Tuning a nanobody against RaiA

The surface this nanobody covers on RaiA, a bacterial ribosome-associated translation inhibitor, spans two helical stretches and their neighboring loops. It mixes exposed hydrophobic side chains with charged ones. All structures and binding outcomes here are computer predictions, scored from a modelled interface and never measured.

Target sequence: MRITARNFELTETLREYISKRLGHLNRYSDHIIDSEIILIEERGQYKGEMIVKVKGRTIKAETKDNDVLKVVDELKDIVIRELKKYEEKLKDHRR

Starting nanobody: EVQLVESGGGLVQAGGSLRLSCVASGITLDDNAMAWYRQPPGNERDWVATIADEIIFFADSVKGRFTVSRDNAKNTLYLQMNSLEPEDTATYYCWDYDRKIWGQGTLVTVSS

In silico complex, binder last:
Amino acid sequence: MRITARNFELTETLREYISKRLGHLNRYSDHIIDSEIILIEERGQYKGEMIVKVKGRTIKAETKDNDVLKVVDELKDIVIRELKKYEEKLKDHRR
Amino acid sequence: EVQLVESGGGLVQAGGSLRLSCVASGITLDDNAMAWYRQPPGNERDWVATIADEIIFFADSVKGRFTVSRDNAKNTLYLQMNSLEPEDTATYYCWDYDRKIWGQGTLVTVSS
């Protein structure tokens, strides 16, 4: 997953930790084409956006908090929920 | 059962120092991402600091005055608060990001 940081330092240690915390989204879907997370710091707040492109649609999540790990965790939770919904719709069409 | 218990709060004059402790039971604390939050009277919980492995972040309002450490032998997270201001008055909580549990809190009152 591509991680982009703006207005704050994304050290290699922090990048690796965020990547580890996000995990592998392909556990929830085999149809992922691309995924990215964008984190922007402004005056002590972090705005996060996570974009997951799957076959036939794009899943987007966004949130903000002054706690950057809370932003990462909330984005992950939203995207996993949406991936599960997407996969469930695919199973219904195959039945 | 997994619990987090904060201690070390009390009444202190402005300019003073306190060290808060968060003792974990039922888990080993050493790899967990942990945070300190605080709730001023009549307000929402505000993030104070995060420790994840060797990565430490602070809220702008406490940078340079607060430090975070942990003691794996005692299964304890610490918040060292220096140069305390009346605006630091709050109930302080520790938070475990993975288990999504809060401690019960410890009250810090800073008088001018």

Numbering runs sequentially along each chain, without an antibody numbering scheme. One target stretch presents T13, L14, Y17 and R21, and the other presents V68, L69 and D77, with D67 in the loop just before it. Substitutions are always in the binder, and the partners they touch belong to the target. Each mutant is compared with the parent, the best design so far.

1. What does E54T/D98E do? In CDR2, E54 has no steady partner, while D98 in CDR3 forms a salt bridge with target R21. Prediction: The mutant comes out behind. E98 keeps the bridge and T54 grazes T13, but binder Y37 and D53 lose their packing against D67 and Y17. The longer acid may nudge the binder out of position, though either substitution could be responsible.

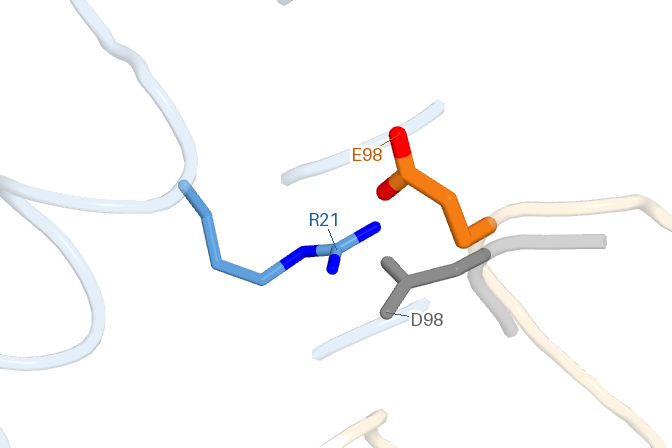
D98E beside target R21, with the old side chain in gray, the new one in orange and target residues in blue. Here and below, any dashes link polar atoms that lie close in one sampled model; the discussion ignores those that don't recur across predictions.

2. How does M34L/A52L/I55T fare? M34 in CDR1 has no stable contact. In CDR2, A52 touches Y17, and I55 lies against T13, L14 and Y17. Prediction: It is superior by the score and becomes the parent. L52 reaches T13, Y17 and L69, T55 hydrogen-bonds to T13, and L34 stays uninvolved. Leucine spanning both helices plausibly outweighs the lost contacts, which include binder D53 with Y17 and F57 with L14.

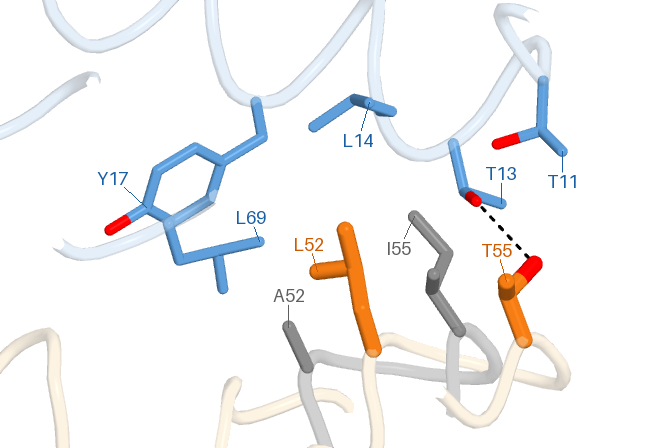
A52L and I55T among target T13, L14, Y17 and L69.

3. What about T50K/T55Q? These CDR2 threonines rest on L69 and hydrogen-bond to T13, respectively. Prediction: The mutant falls far behind, with no reliable binding arrangement. There are no new contacts to read, but lysine would put a long, charged chain against a hydrophobic leucine, and glutamine may be too long to reproduce threonine's bond.

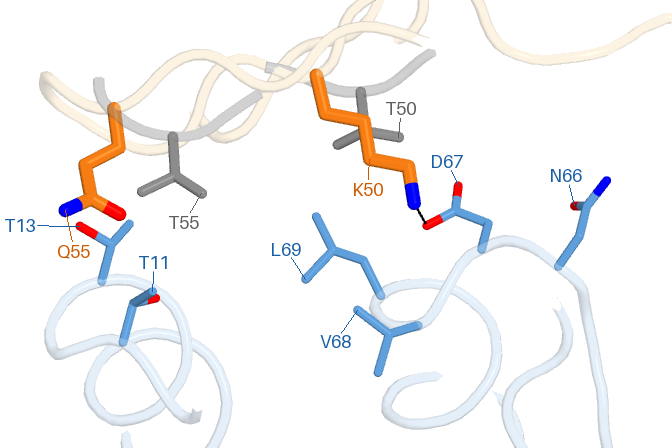
T55Q and T50K near target T13, D67, V68 and L69.

4. What follows from D53N/Y97D/D98E? In CDR2, D53 now touches T13 and sits near the like-charged E16. In CDR3, Y97 hydrogen-bonds to D67 and packs against D67 and L69, while D98 pairs with R21. Prediction: This one is far inferior by the score, and the model cannot place it with confidence. A likely problem is D97, which removes the ring and brings a negative charge toward target D67.

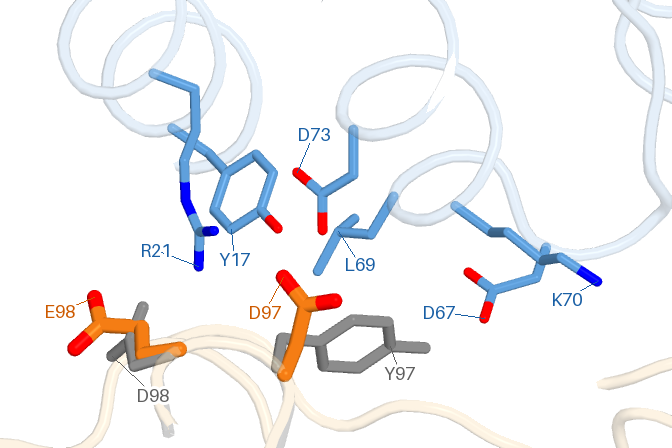
Y97D and D98E laid onto the parent's pose, near target R21, D67 and L69.

5. Where does T50I/F57I/Y97F lead? T50 contacts L69, F57 in CDR2 contacts V68, and Y97 donates its hydrogen bond to D67. Prediction: The mutant lands far behind, and the binder shifts. I50 and F97 both meet Y17 and L69, F97 also reaches D73, and I57 moves to T13 and E16. Framework W47 leaves N66 and D67. Losing the tyrosine hydroxyl may help release the binder from that loop.

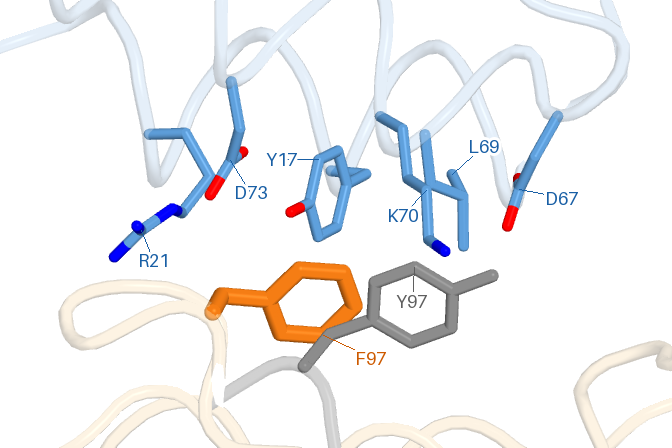
Y97F with target Y17, D67, L69 and D73.

6. What happens with L52Y/F57Y? L52 spans T13, Y17 and L69, and F57 leans on V68. Prediction: The score is about level, so the parent stays. Y52 keeps T13 and Y17 but gives up L69, and Y57 only brushes T11, T13 and L14. Binder T55 gains packing against T13. The larger side chains seem to redistribute contact without a net benefit.

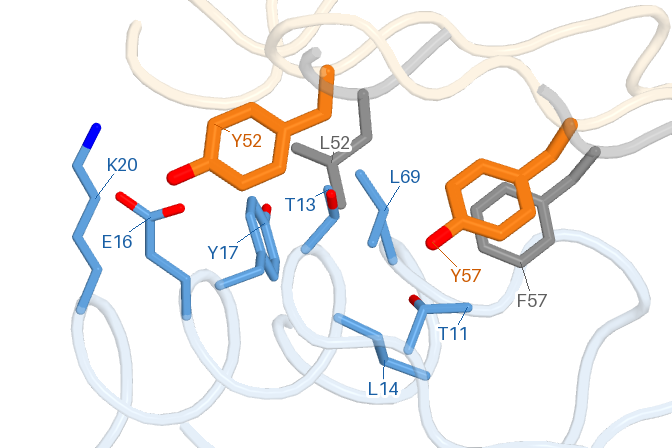
L52Y and F57Y near target T11, T13, L14, Y17 and L69.

7. How does D53L/F57K/D98G compare? The outgoing residues touch T13, pack against V68 and pair with R21, respectively. Prediction: It comes out behind the parent. L53 still meets T13, and K57 keeps V68 while adding a hydrogen bond to Y46. G98, however, hardly reaches R21. The missing salt bridge is a reasonable suspect, since glycine has no side chain to answer arginine's charge.

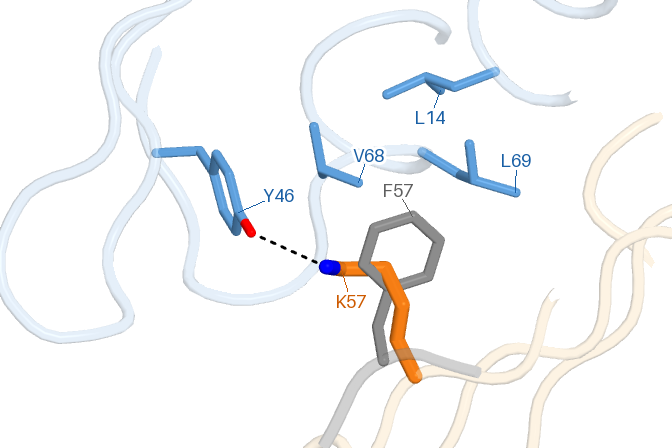
F57K beside target Y46 and V68.

8. What do the CDR1 substitutions D30S/A33P bring? D30 has no lasting target contact, and A33 sits against Y17. Prediction: The pair comes out ahead and is carried forward. S30 still has no partner and P33 still touches Y17, so the contacts do not explain the gain. Proline might stiffen the loop or fit the aromatic ring more snugly, but its effect is not isolated.

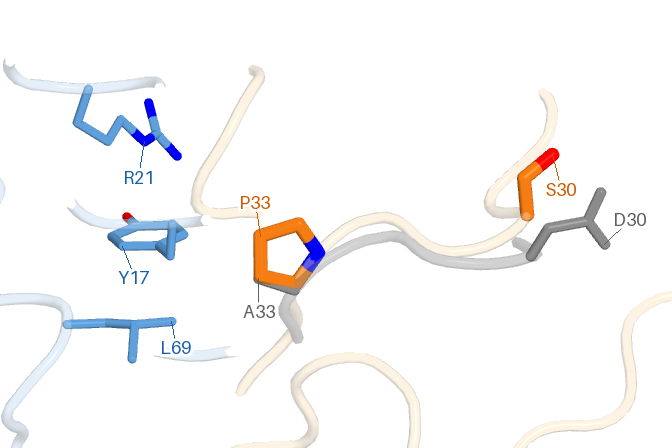
A33P and D30S, with target Y17, R21 and L69.

9. What comes of D53N/Y97W? D53 lies by T13 and E16. Y97 contacts D67 and L69, and in this parent also makes a backbone hydrogen bond to R21. Prediction: By the score, the mutant is far inferior. N53 skims T13. W97 keeps both hydrogen bonds, but its packing moves from D67 toward K70 and D73. Binder Y37 loses its packing on D67, and T55 switches from T13 to T11. The bigger ring appears to disturb the surrounding fit.

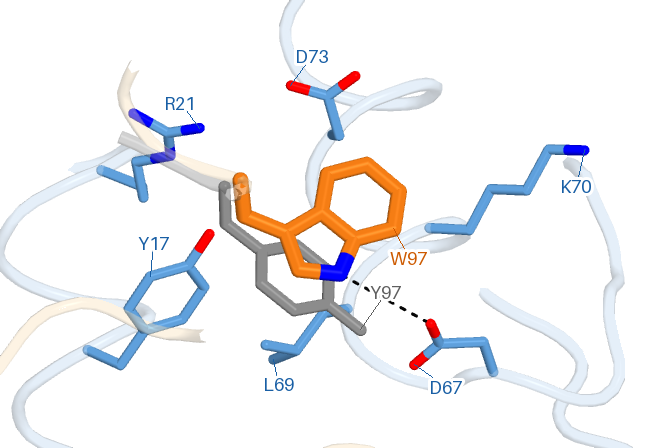
Y97W among target R21, D67, L69, K70 and D73.

10. And D53Q/Y97W/K100R? D53 touches T13, Y97 engages R21, D67 and L69, and K100 in CDR3 forms a salt bridge with D77. Prediction: This mutant also finishes far behind. Q53 retains T13, R100 pairs with D73 instead of D77, and W97 lies on L69, K70 and D73 without bonding to D67. Binder W47 and T50 take up bonds to D67, as in mutant 9, which points to the shared tryptophan as the cause of the rearrangement.

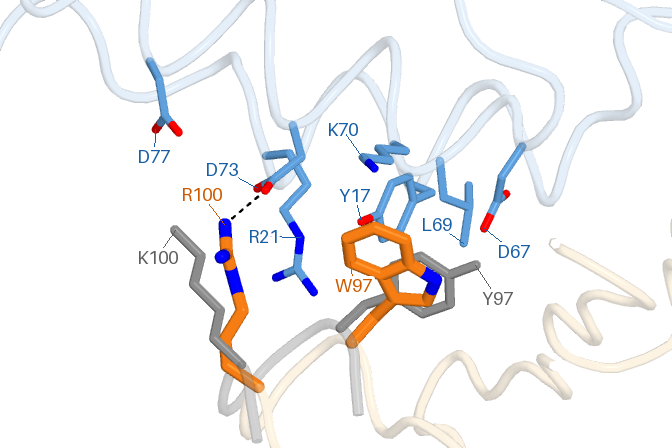
Y97W and K100R near target D67, L69, K70, D73 and D77.

11. What is the effect of D53T/Y97Q? D53 borders T13 and E16, while Y97 both bonds to D67 and covers L69. Prediction: The design drops far behind and has no dependable pose. Glutamine can donate a hydrogen bond, but it lacks the rigid, flat ring that probably positions tyrosine's hydroxyl. A contribution from T53 cannot be excluded.

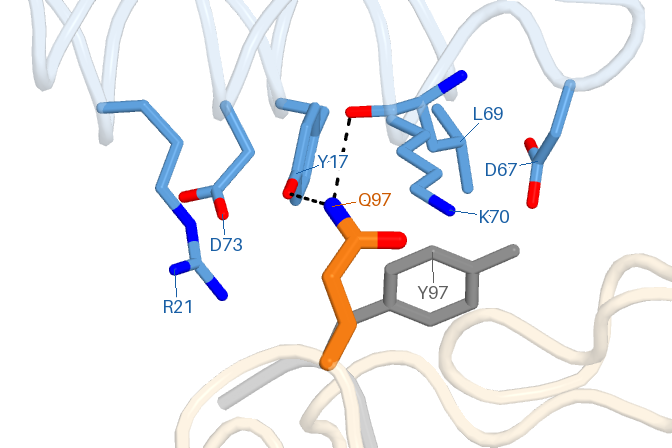
Y97Q near target R21, D67 and L69.

12. How about Y97L/D98S? Together, these CDR3 neighbors engage D67, L69 and R21. Prediction: The result is far inferior by the score, and the model settles on no convincing complex. Leucine could suit L69 but offers D67 no side-chain hydrogen bond, and serine cannot form a salt bridge with R21. Either loss might matter.

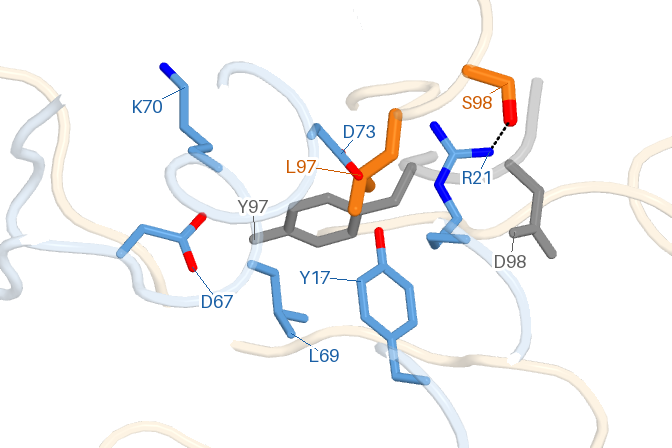
Y97L and D98S by target R21, D67 and L69.

13. What does T50S/D53W change? T50 rests against L69, and D53 contacts T13 close to E16. Prediction: It roughly ties with the parent and is not kept. W53 spreads across T13, E16, Y17 and K20, while S50 makes only glancing contact with D67 and L69. The added aromatic surface may offset the loss of threonine's methyl group, or both substitutions may matter little.

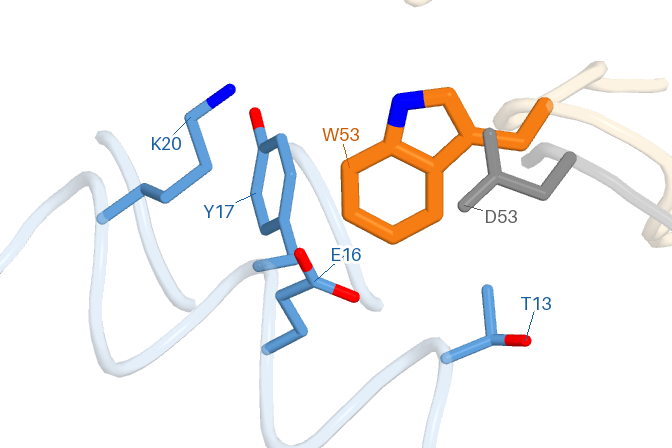
D53W with target T13, E16, Y17 and K20.

14. Where does D53G/F57Y stand? D53 holds its negative charge near E16 while touching T13, and F57 packs against V68. Prediction: The mutant comes out ahead and becomes the new parent. G53 scarcely meets T13, and Y57 stays on V68. Glycine may relieve repulsion or let the loop turn more comfortably. Other mutants removed that charge or introduced Y57 without a gain, so the credit stays with the pair.

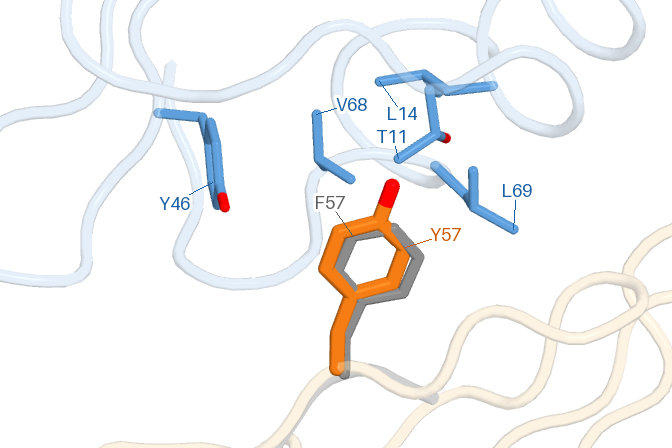
F57Y near target L14, Y46 and V68.

15. What results from E54D/I56T in CDR2? E54 only grazes T13, and I56 has no consistent partner. Prediction: The score is essentially unchanged, and the parent is retained. Both new side chains remain peripheral, which probably explains the tolerance. Binder L52 adds a backbone hydrogen bond to T13 and T55 bonds to T11, with no clear benefit.

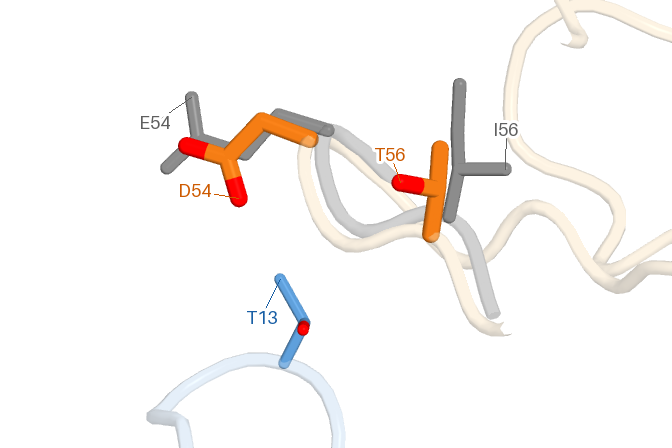
E54D and I56T beside target T13.

16. How does P33R/Y57F/D98K turn out? P33 touches Y17, Y57 touches V68, and D98 pairs with R21. Prediction: It trails far behind, with no trustworthy placement on the target. K98 turns an attraction to R21 into a likely repulsion, and R33 adds bulk and positive charge nearby. Phenylalanine at 57 served in earlier parents, making it the less likely culprit.

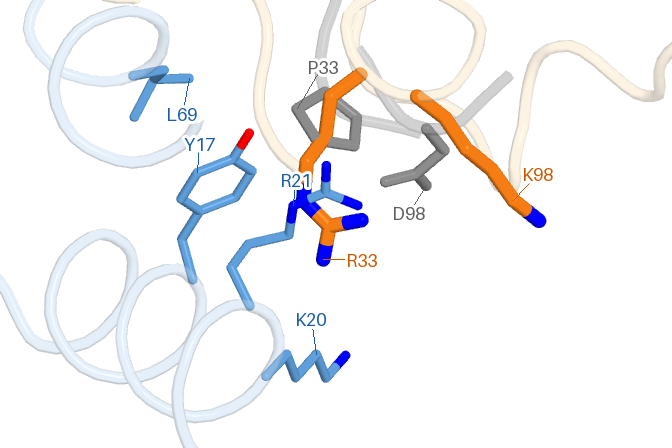
P33R and D98K near target Y17, K20 and R21.

17. What does T55W/Y57L/Y97W produce? T55 bonds to T13, Y57 lies on V68, and Y97 engages R21, D67 and L69. Prediction: The mutant is far inferior by the score. W55 packs against L14 and V68, L57 moves to Y46, and W97 again covers L69, K70 and D73. Binder Y37 lets go of D67, L52 loses L69, and K100 approaches the like-charged R21. The new hydrophobic contacts apparently cannot make up for the disrupted arrangement.

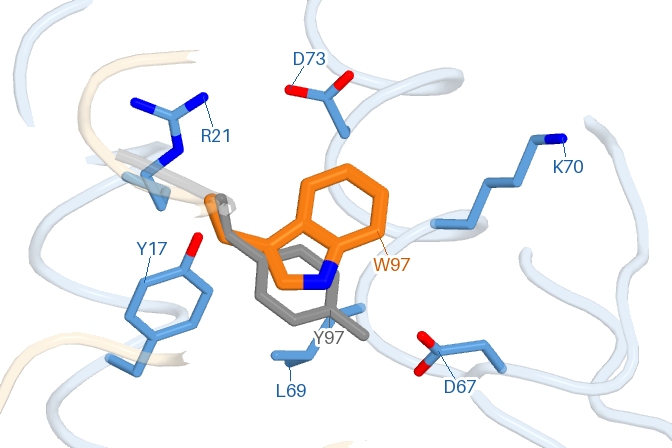
Y97W with target R21, D67, L69, K70 and D73.

The best design is mutant 14, which carries D30S/A33P/M34L/A52L/D53G/I55T/F57Y. It comes out far ahead of the start in the prediction, with a confidently modelled interface.

Final nanobody: EVQLVESGGGLVQAGGSLRLSCVASGITLSDNPLAWYRQPPGNERDWVATILGETIYFADSVKGRFTVSRDNAKNTLYLQMNSLEPEDTATYYCWDYDRKIWGQGTLVTVSS

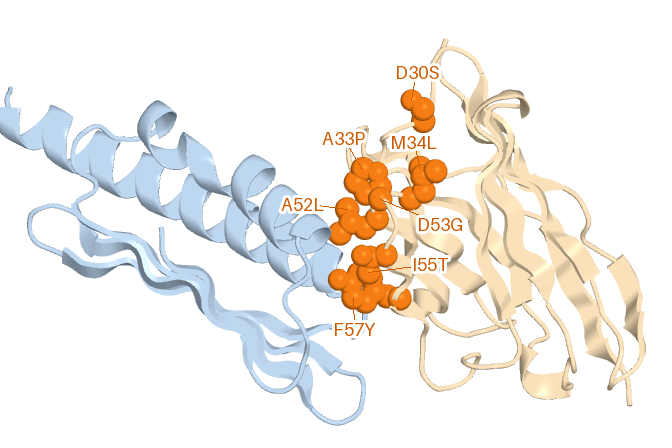
The final complex, with the target in pale blue, the binder in pale orange and side chains that differ from the start as orange spheres.

What does RaiA want from a binder? The predictions favor tyrosine at binder position 97, bonding to target D67 and packing against L69. Framework Y37 also bonds to D67, and W47 lies against N66 and D67. Next door, aspartate at 98 answers target R21. Every mutant that replaced Y97 fell far behind, and every one that replaced D98 lost ground, although all carried other substitutions too.

Across the rest of the surface, the predictions favor leucine at 52 to span target T13, L14, Y17 and L69, and a compact residue such as proline at 33 against Y17. Threonine suits 50 against L69 and 55 for its bond to T13, while an aromatic ring at 57 covers V68. Positions 53, 54 and 56 look more forgiving, with glycine at 53 in the best design. They argue against charges that match nearby D67 or R21, lysine facing L69, and extra bulk that gains contacts while displacing those around D67.